# Mutants of a minibinder against a putative Actinomycetes kinase

Target, a putative kinase from Actinomycetes: MSSSRPLVVMLCGLPGAGKTTYAQALQSDGYVRLSIDEEIWASFGRFGIDYPAEDYAAVSAEADVRLRAALRANLAAGRDTVVDYGFLSREIRDGYKALIGAAGADWALVYLKADFGLLRKRLERRKKRFDANAAFEIGSELLAGYGQRFEPPAGEGEIVAEQHLPRDVSFPKPELLRRARCQSRDS

Starting minibinder: MDLIEKVLNLDPGEFFELSKKAKEKFPGSEEMKELVEEFEEDAQSASFNDDKQFDYQMKFLEIVEKQ

Co-folded model of the target and the binder:
């Protein structure tokens, strides 16, 4: 029995959850690191200069296509890979799981789950001491029309790692990832 | 979803637009003006990532709390 099936570590979480730090630690442990942010830069250049800032979502979608191609190449070469992407959408997570399975590889979905409770309490106490009109105006007027793009994983086989922000992070050990790997349906 | 989570759910383009609207709404805030300028410059860098964006998002929230 060969244990040579490559492993793809999919990093899921909001900004500040420690995705890049963990991806770099895995890279030091022999994983090839792929990053959506680096792919956007390499393929489309400078934010707000080489493409309009309002086009970021479209540019990111095109970079995702290229990131998938790079992942396929890594898997064809038998390389363990960590994908530093955020994986906020269930649809994108499902697409990568299918791609990984079709390549004969395994995946581990690591959800770096941030807890902002302490920060939230600090900001709420400040509202009592300050006029809260600015926060209300930002929330009701300026953020109106932005949807929630983060669909937290639940029941997807995810490994949850609780992060107590701003700097109390906890990362699964690489050995855990290999034992907890989720194989896609073989075909 | 509260204000913190709404801000953190924004991609860099959305956050940049929010910060510019906030600068217009609070024209006396030099910190907000500086944030918009610094974010735009840093977002052009090859090394810009989620962690750096988070720092700007937190600075944005702190500036808003001062208003």
């Amino acid at each position: 029995m060969s244990s040579s099936r490559p492993l793809v570590v999919m990093l899921c979480g909001l900004p500040g959850a420690g995705k890049t730090t963990y991806a770099q630690a895995l890279q030091s442990d022999g994983y090839v690191r792929l990053s959506i942010d680096e792919e956007i830069w390499a393929s489309f250049g400078r934010f707000g200069i080489d493409y309009p800032a309002e086009d970021y979502a479209a540019v990111s979608a095109e970079a995702d296509v290229r990131l998938r191609a790079a992942l396929r190449a890594n898997l064809a070469a038998g390389r363990d890979t960590v994908v530093d992407y955020g994986f906020l959408s269930r649809e994108i997570r499902d697409g990568y799981k299918a791609l990984i399975g079709a390549a004969g590889a395994d995946w581990a979905l690591v959800y770096l789950k941030a807890d902002f409770g302490l920060l939230r309490k600090r900001l709420e106490r400040r509202k009592k001491r300050f006029d809260a009109n600015a926060a209300f105006e930002i929330g009701s007027e300026l953020l109106a029309g932005y949807g929630q793009r983060f669909e937290p994983p639940a029941g997807e086989g995810e490994i949850v790692a609780e992060q107590h922000l701003p700097r109390d992070v906890s990362f699964p050990k690489p050995e855990l990832l290999r034992r907890a790997r989720c194989q896609s349906r073989d075909s | 979803m509260d204000l913190i989570e709404k801000v953190l759910n924004l991609d860099p383009g959305e956050f940049f637009e929010l910060s510019k609207k906030a600068k217009e709404k609070f024209p006396g805030s030099e910190e907000m003006k500086e944030l918009v300028e610094e974010f735009e410059e840093d977002a052009q860098s090859a090394s810009f990532n989620d962690d750096k964006q988070f720092d700007y998002q937190m600075k944005f929230l702190e500036i808003v709390e001062k208003q």

All structures and binding outcomes here are computed predictions, with no affinity measurements behind them.

## 1. M1T, L10Y and F16Y

For M1T, L10Y and F16Y, the predicted verdict is a large loss of binding. In the starting design, binder Met1 rests on target Gln148, binder Leu10 on target Tyr146, and binder Phe16 on target Phe47 and Ala53. The mutant cannot be placed reliably, so its contacts are unknown. The tyrosines may add unwelcome bulk or polarity, but no single mutation can be blamed.

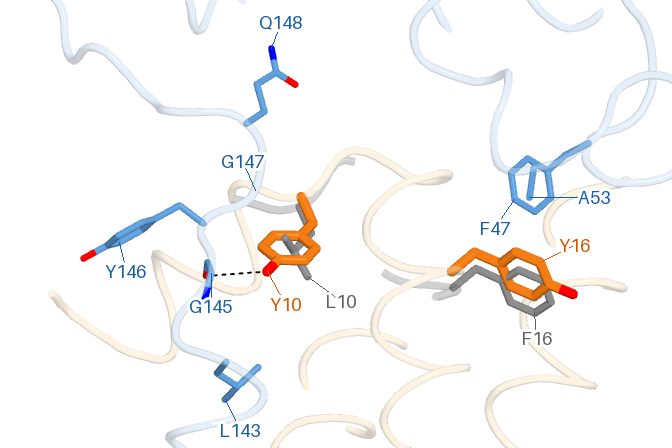
L10Y and F16Y near target Phe47, Ala53 and Tyr146, with old side chains in gray, new ones in orange and target residues in blue. Only one of the repeated predictions is pictured each time, with dashes for its possible hydrogen bonds; the discussion ignores those that don't recur across predictions.

## 2. F26W and A43W

The F26W, A43W mutant should bind far less tightly than the current lead, still the starting design. Binder Phe26 lies against target Ile138, and binder Ala43, in helix 3, against target Phe47. No dependable complex emerges with the tryptophans. Both sites stay hydrophobic, so size is the likelier problem, particularly where an indole replaces a methyl group.

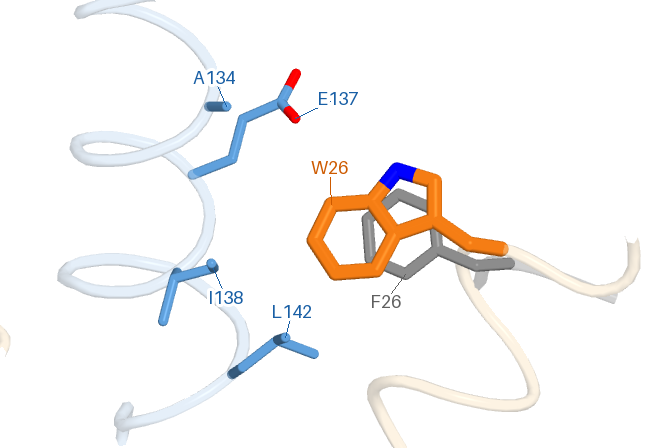
F26W beside target Ile138 and Leu142.

## 3. M1H, L10E and E65I

M1H, L10E and E65I amount to a severe downgrade in predicted binding. They alter the binder residues that meet target Gln148, Tyr146 and Leu123, respectively, and leave the binding mode uncertain. Replacing leucine with a carboxylate beside the target's tyrosine ring is a plausible cost, although it is not tested alone.

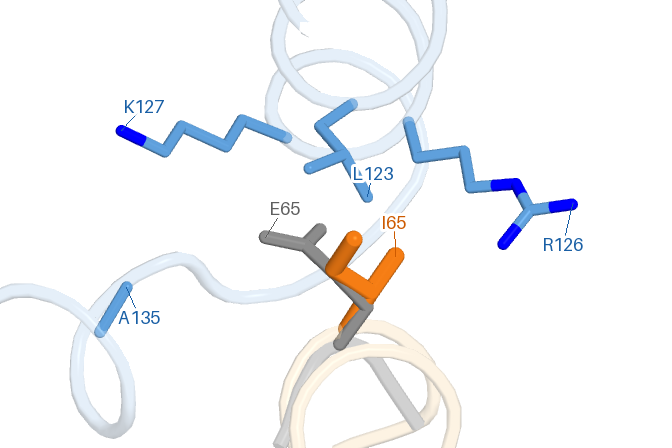
E65I near target Leu123 and Lys127, with the mutant laid onto the earlier design's pose.

## 4. A43E and Q67D

Were the binder to take on A43E and Q67D, the expected result would be a major loss of binding. Binder Gln67, at the C terminus, has no lasting contact to lose, whereas Ala43 touches target Phe47. The mutant finds no convincing position on the target. Suspicion falls mainly on Glu43, which would put a larger, charged group against an aromatic ring.

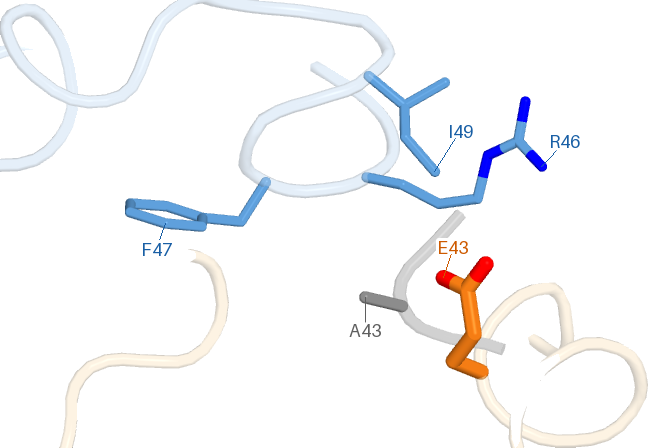
A43E beside target Arg46, Phe47 and Ile49.

## 5. L3A, E14R and Q67D

Introducing L3A, E14R and Q67D brings a steep decline in predicted binding. Binder Leu3 only grazes target Ala135, Gly139 and Leu143, while binder Glu14 lies against target Tyr146. The mutant's placement is unresolved. The charge reversal at position 14 or weaker support for helix 1 could be responsible, and the recurrence of Q67D means it cannot be cleared either.

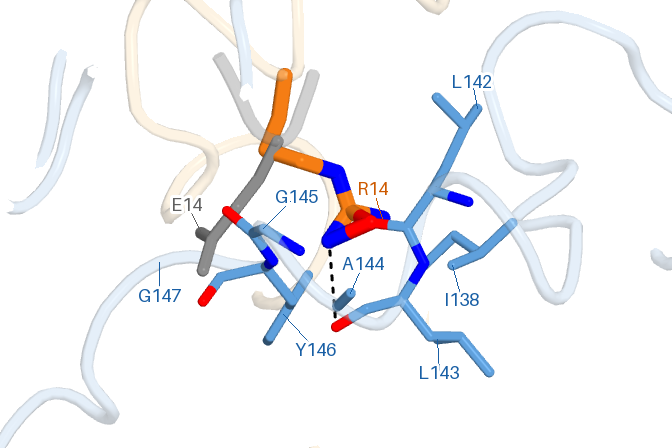
E14R near target Tyr146 and Leu143.

## 6. M58E and K66E

For M58E and K66E, the computed verdict is a gain in binding. Both lie in binder helix 4. Glu58 keeps the methionine's contact with target Leu119 and adds a salt bridge to target Arg122. Lys66 has no regular partner, but Glu66 lies along target Arg126 and pairs with its charge. Binder Leu61 and Glu62 also reach target Leu123 and Arg126, respectively, while binder Phe54 loses target Phe116.

Glutamate seems suited to this surface because its methylenes can cover a leucine while its tip reaches an arginine. Both mutations are carried forward into the current lead.

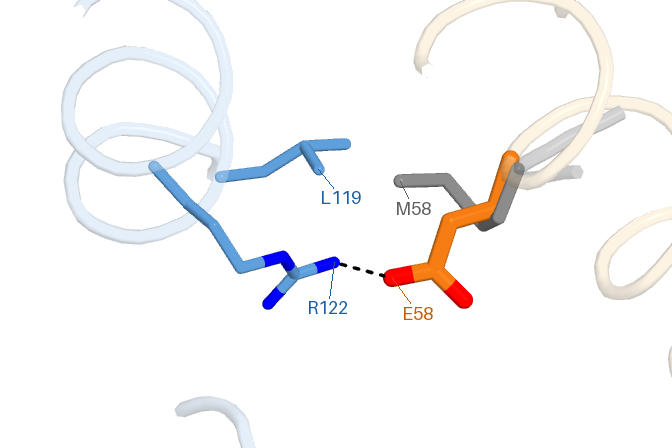
M58E beside target Leu119 and Arg122.

## 7. E40F and E65A

The E40F, E65A mutant should bind more tightly than the current lead. Binder Glu40 makes no persistent contact, whereas Phe40 settles against target Phe47, Gly48 and Ile49. Binder Glu65 lies against target Leu123 and Lys127, but Ala65 only brushes Leu123 and its surroundings. Binder Phe26 and Val64 lose contact with target Ile138 and Ala135, respectively.

Covering a hydrophobic target loop with an aromatic ring is the likeliest source of the gain, though the two effects are not separated. Both mutations join the current lead.

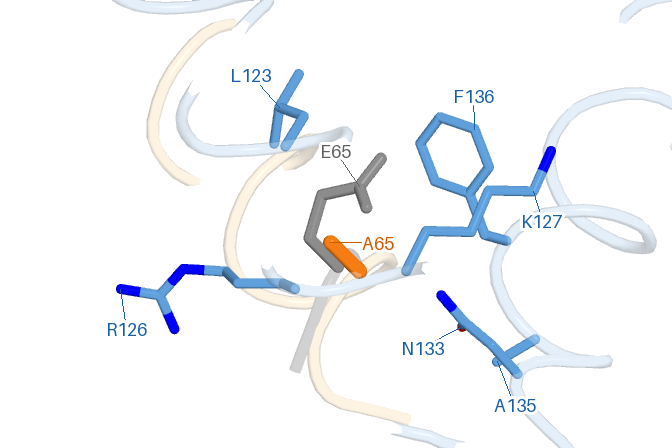
E65A near target Leu123, Arg126 and Lys127.

## 8. F26E, A43D and E62K

F26E, A43D and E62K represent a large downgrade in modelled binding, and no trustworthy complex is obtained. In the current lead, binder Glu62 forms a salt bridge with target Arg122 and touches target Leu123, so a lysine there would probably be repelled. Asp43 would bring charge up to target Phe47. Binder Phe26 no longer holds a target contact, but replacing it could disturb the binder's own fold.

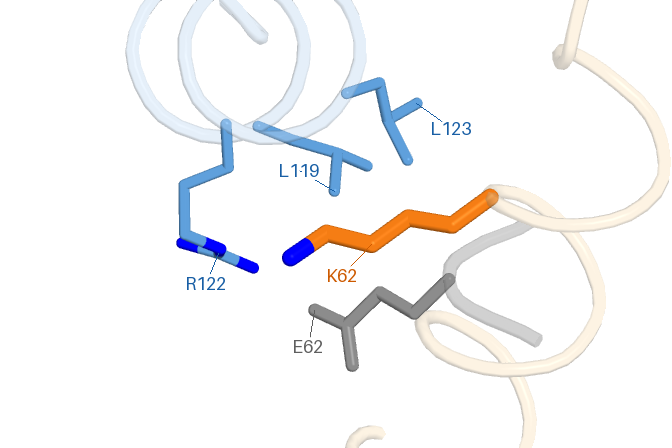
E62K near target Arg122 and Leu123, with the mutant superimposed on the earlier design's pose.

## 9. L8F and F40E

With L8F and F40E, the binder would be expected to lose much of its binding. Binder Phe8 keeps the leucine's contact with target Phe116 and reaches target Leu119, which binder Ile4 loses. Binder Glu5 gains target Phe116, and binder Asn9 adds a backbone hydrogen bond to target Arg149.

Restoring the binder's Glu40, however, gives up the contacts with target Phe47, Gly48 and Ile49. That probably explains part of the loss, and crowding by Phe8 may add to it.

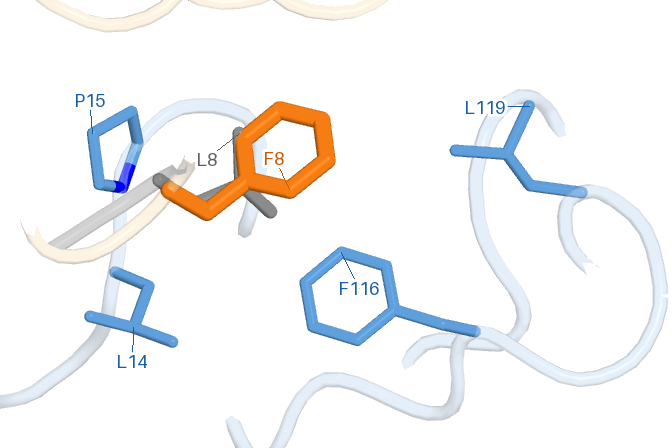
L8F beside target Phe116 and Leu119.

## 10. P12A and A46I

Introducing P12A and A46I causes a sharp fall in predicted binding. Binder Pro12, at the start of helix 2, sits against target Phe47 and Tyr56, and binder Ala46 against target Trp41. Neither replacement keeps a stable contact, and binder Glu58 also leaves target Leu119. Alanine lacks proline's ring and rigidity, while branched isoleucine may not fit the loop at position 46.

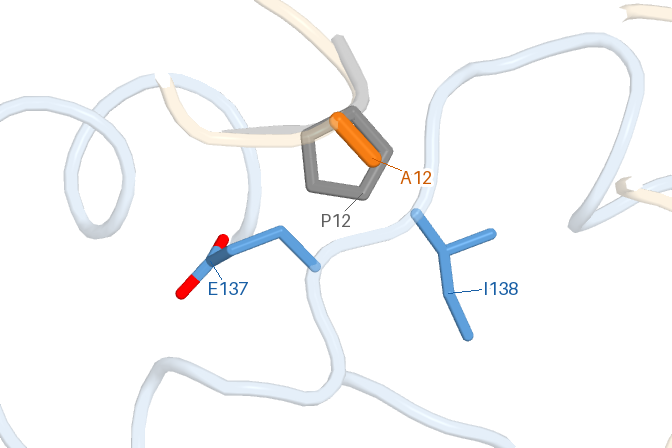
P12A with target Glu137 and Ile138, the old binder being laid onto the new pose.

## 11. F16I, D51A and V64E

For F16I, D51A and V64E, the predicted verdict is a heavy loss, with no well-defined complex. In the current lead, binder Phe16 meets target Phe47 and Ala53, binder Asp51 skims the target stretch from Gly16 to Thr21, and binder Val64 has no consistent partner. Isoleucine may be a poor substitute for the flat ring at position 16, but as with tyrosine there, the accompanying mutations obscure the cause.

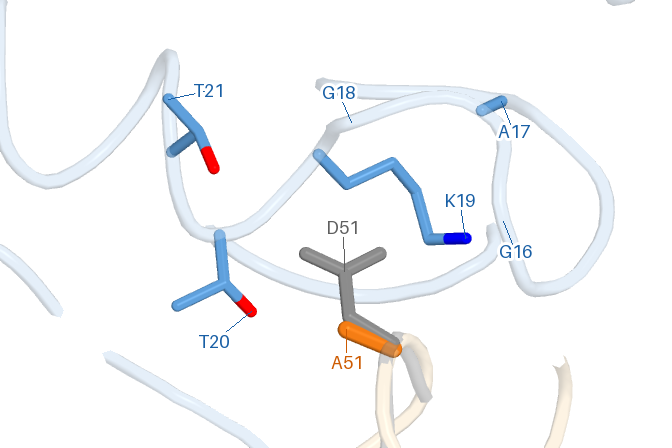
D51A along target Gly16 to Thr21, with the mutant placed on the earlier design's pose.

## 12. N9Q, E17S and D50S

The N9Q, E17S, D50S mutant should bind more tightly than the current lead. Binder Gln9 keeps the asparagine's hydrogen bonds to the backbone of target Arg149 and Phe150, and its longer side chain also lies against target Gln148 and Arg149. Binder Ser17 hydrogen-bonds to target Tyr146, which Glu17 hardly reaches. Binder Leu18 gains side-chain contact and a backbone hydrogen bond with the same tyrosine, and binder Phe54 gains target Leu119.

Binder Asp50 forms a salt bridge with target Lys19 but sits close to the like charge of target Asp37. Ser50 stays against target Pro15, hydrogen-bonds to Lys19 and makes a backbone hydrogen bond with Asp37. A neutral hydroxyl plausibly suits this mixed-charge site by relieving repulsion. The three mutations share the credit and pass into the current lead.

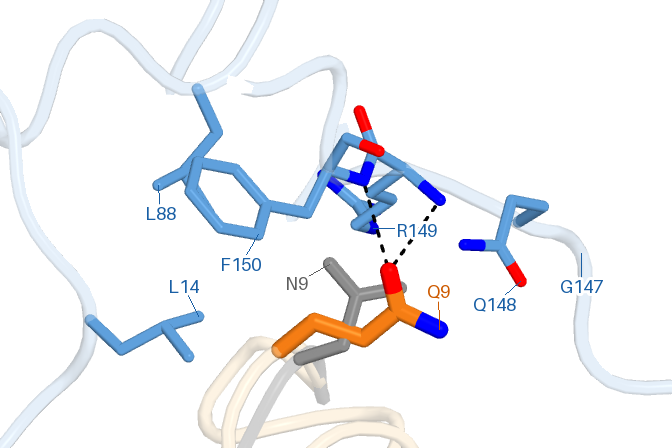
N9Q beside target Gln148, Arg149 and Phe150.

## 13. E62D and A65M

E62D and A65M are roughly neutral for predicted binding. Binder Asp62 keeps the salt bridge to target Arg122 and adds another to Arg126, but no longer touches Leu123. Binder Met65 keeps alanine's contact with target Leu123 and extends to Lys127 and Ala135.

Elsewhere, binder Gln9 and Asp51 gain hydrogen bonds to the target backbone and binder Phe26 regains target Ile138, while binder Met1 and Phe54 lose target Phe150 and Leu119, respectively. These changes appear to cancel, and neither mutation is kept.

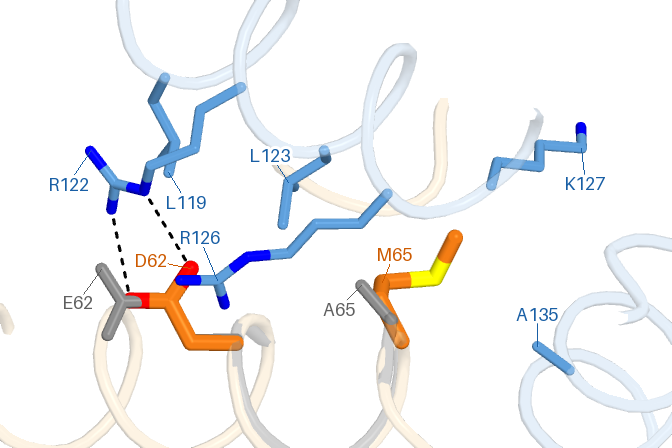
A65M and E62D near target Arg122, Leu123, Arg126 and Lys127.

## 14. D2E and F40A

Were the binder to carry D2E and F40A, predicted binding would weaken. Binder Glu2 preserves the aspartate's salt bridge with target Arg120, but Ala40 loses the ring's contacts with target Phe47, Gly48 and Ile49. Binder Leu3 gains target Phe136 and Leu143, binder Lys25 trades its salt bridge with target Glu141 for contact with Ile138, and binder Phe54 loses target Phe116. Since D2E is conservative, removal of Phe40 is the likelier cause, in agreement with mutants 7 and 9.

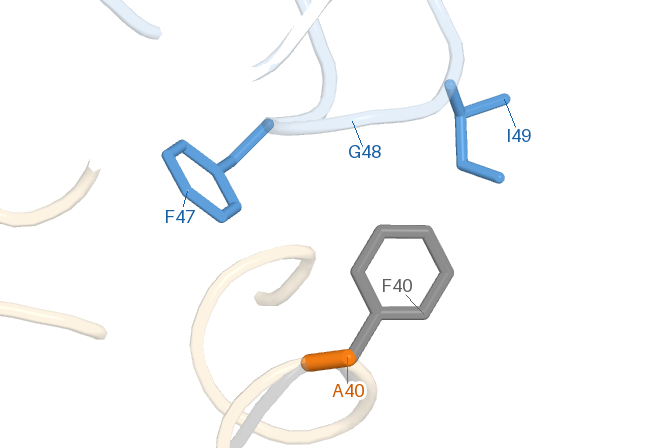
F40A beside target Phe47, Gly48 and Ile49.

## 15. M1R and N49V

Introducing M1R and N49V produces a large drop in computed binding, and the binder sits differently on the target. Binder Met1 rests on target Gln148 and Phe150, whereas Arg1 finds no steady partner. Binder Asn49 is only marginally in touch with target Thr20 and Asp37, and Val49 only with Asp37. Losing the methionine may matter, but these local changes do not readily explain the altered binding mode.

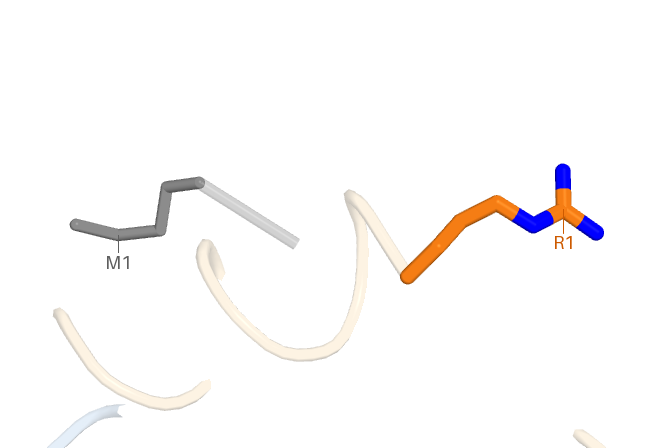
M1R with the old binder laid onto the new pose, where no target residue is close enough to be drawn.

## 16. I4W and A43Y

For I4W and A43Y, the modelled verdict is a large loss. Binder Ile4 nestles among target Phe116, Leu119, Arg120 and Leu123, but Trp4 retains only Phe116 and Leu123. Binder Tyr43 keeps target Phe47 and adds contact and a hydrogen bond with target Tyr56, and binder Asp51 gains hydrogen bonds to the target backbone.

Against this, binder Met1, Glu5 and Phe39 lose target Phe150, Leu14 and Phe47, respectively. The bulky rings probably displace their neighbors at a cost that the new hydrogen bonds do not repay.

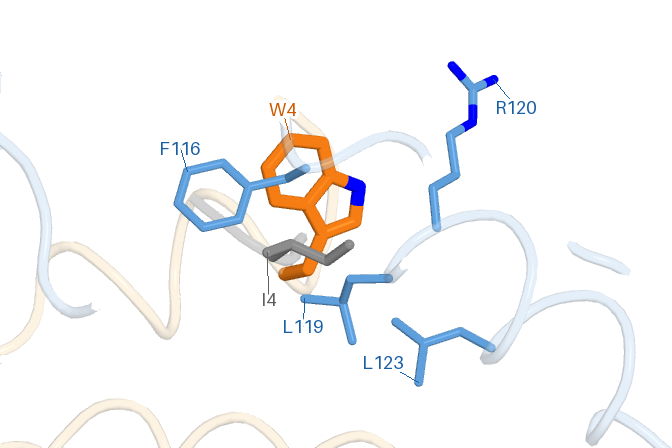
I4W among target Phe116, Leu119, Arg120 and Leu123.

## 17. I4R, F40V and Q44A

The I4R, F40V, Q44A mutant should bind much less tightly than the current lead, and its position on the target is undetermined. Arg4 would bring positive charge into the target's leucine-rich patch beside Arg120. Val40 offers less surface to the target's Phe47 loop. Ala44 removes a side chain that lies along target Arg46 and Ile49, from a residue that also makes a backbone hydrogen bond with target Trp41. Any of these could contribute.

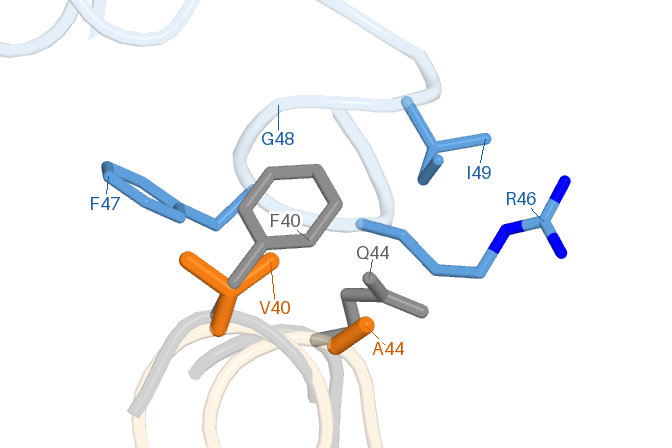
Q44A and F40V near target Arg46 to Ile49, with the mutant overlaid on the earlier design's pose.

## 18. Q9S, P12F and S17L

Q9S, P12F and S17L make for a major downgrade in predicted binding. Binder Ser9 still touches target Arg149 but loses Gln148 and the hydrogen bonds to the backbone of Arg149 and Phe150. Binder Leu17 gives up the hydrogen bond to target Tyr146 and meets target Glu54 instead. Binder Phe12 keeps proline's contacts with target Phe47 and Tyr56, yet binder Phe39 loses Phe47.

The hydrogen bonds from binder Leu18 to target Tyr146 and from binder Ser50 to target Lys19 also disappear. Dismantling this polar network probably accounts for much of the loss.

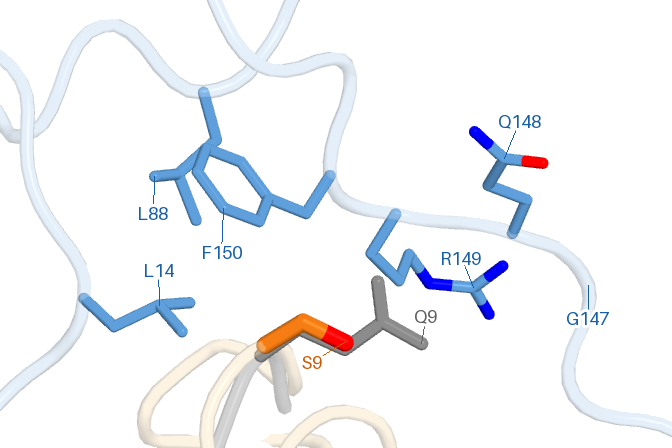
Q9S beside target Gln148, Arg149 and Phe150.

## The final design and what the target favors

Mutant 12 is the best design overall and is predicted to bind far better than the start, with a confidently modelled interface. It carries N9Q, E17S, E40F, D50S, M58E, E65A and K66E.

Final sequence: MDLIEKVLQLDPGEFFSLSKKAKEKFPGSEEMKELVEEFFEDAQSASFNSDKQFDYQEKFLEIVAEQ

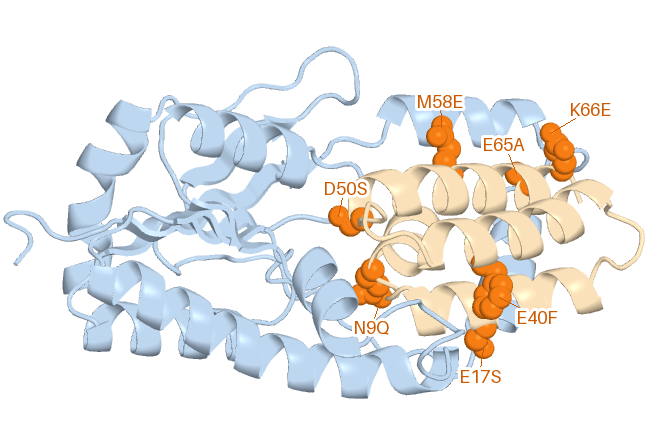
The whole final complex, with the target in pale blue, the binder in pale orange and side chains that differ from the start as orange spheres.

The predictions favor close hydrophobic coverage of two target regions. Around target Phe47, binder Pro12, Phe16, Phe39, Phe40 and Ala43 form a cluster, flanked by Gln44 and by Ala46 at target Trp41. An aromatic ring at position 40 is the best-supported preference, and every mutant that enlarges Ala43 fares much worse. Around target Phe116, Leu119 and Leu123, the favored binder residues are medium-sized Ile4, Leu8 and Leu61, together with Phe54. Binder Leu10 and Leu18 add coverage of target Tyr146.

For polar sites, the predictions favor acidic binder residues at positions 2, 58, 62 and 66, facing target Arg120, Arg122 and Arg126. They also favor neutral hydrogen-bonding groups: an amide at binder position 9 for the backbone of target Arg149 and Phe150, and serines at 17 for target Tyr146 and at 50 near target Lys19 and Asp37. Binder positions 62 and 65 appear to allow some variation in length.

The changes to avoid are extra bulk or charge in the snug hydrophobic sites, positive charge facing the target's arginines, and removal of the binder's Phe40 ring or its hydrogen bonds. Because every mutant combines several mutations, each of these preferences remains an inference.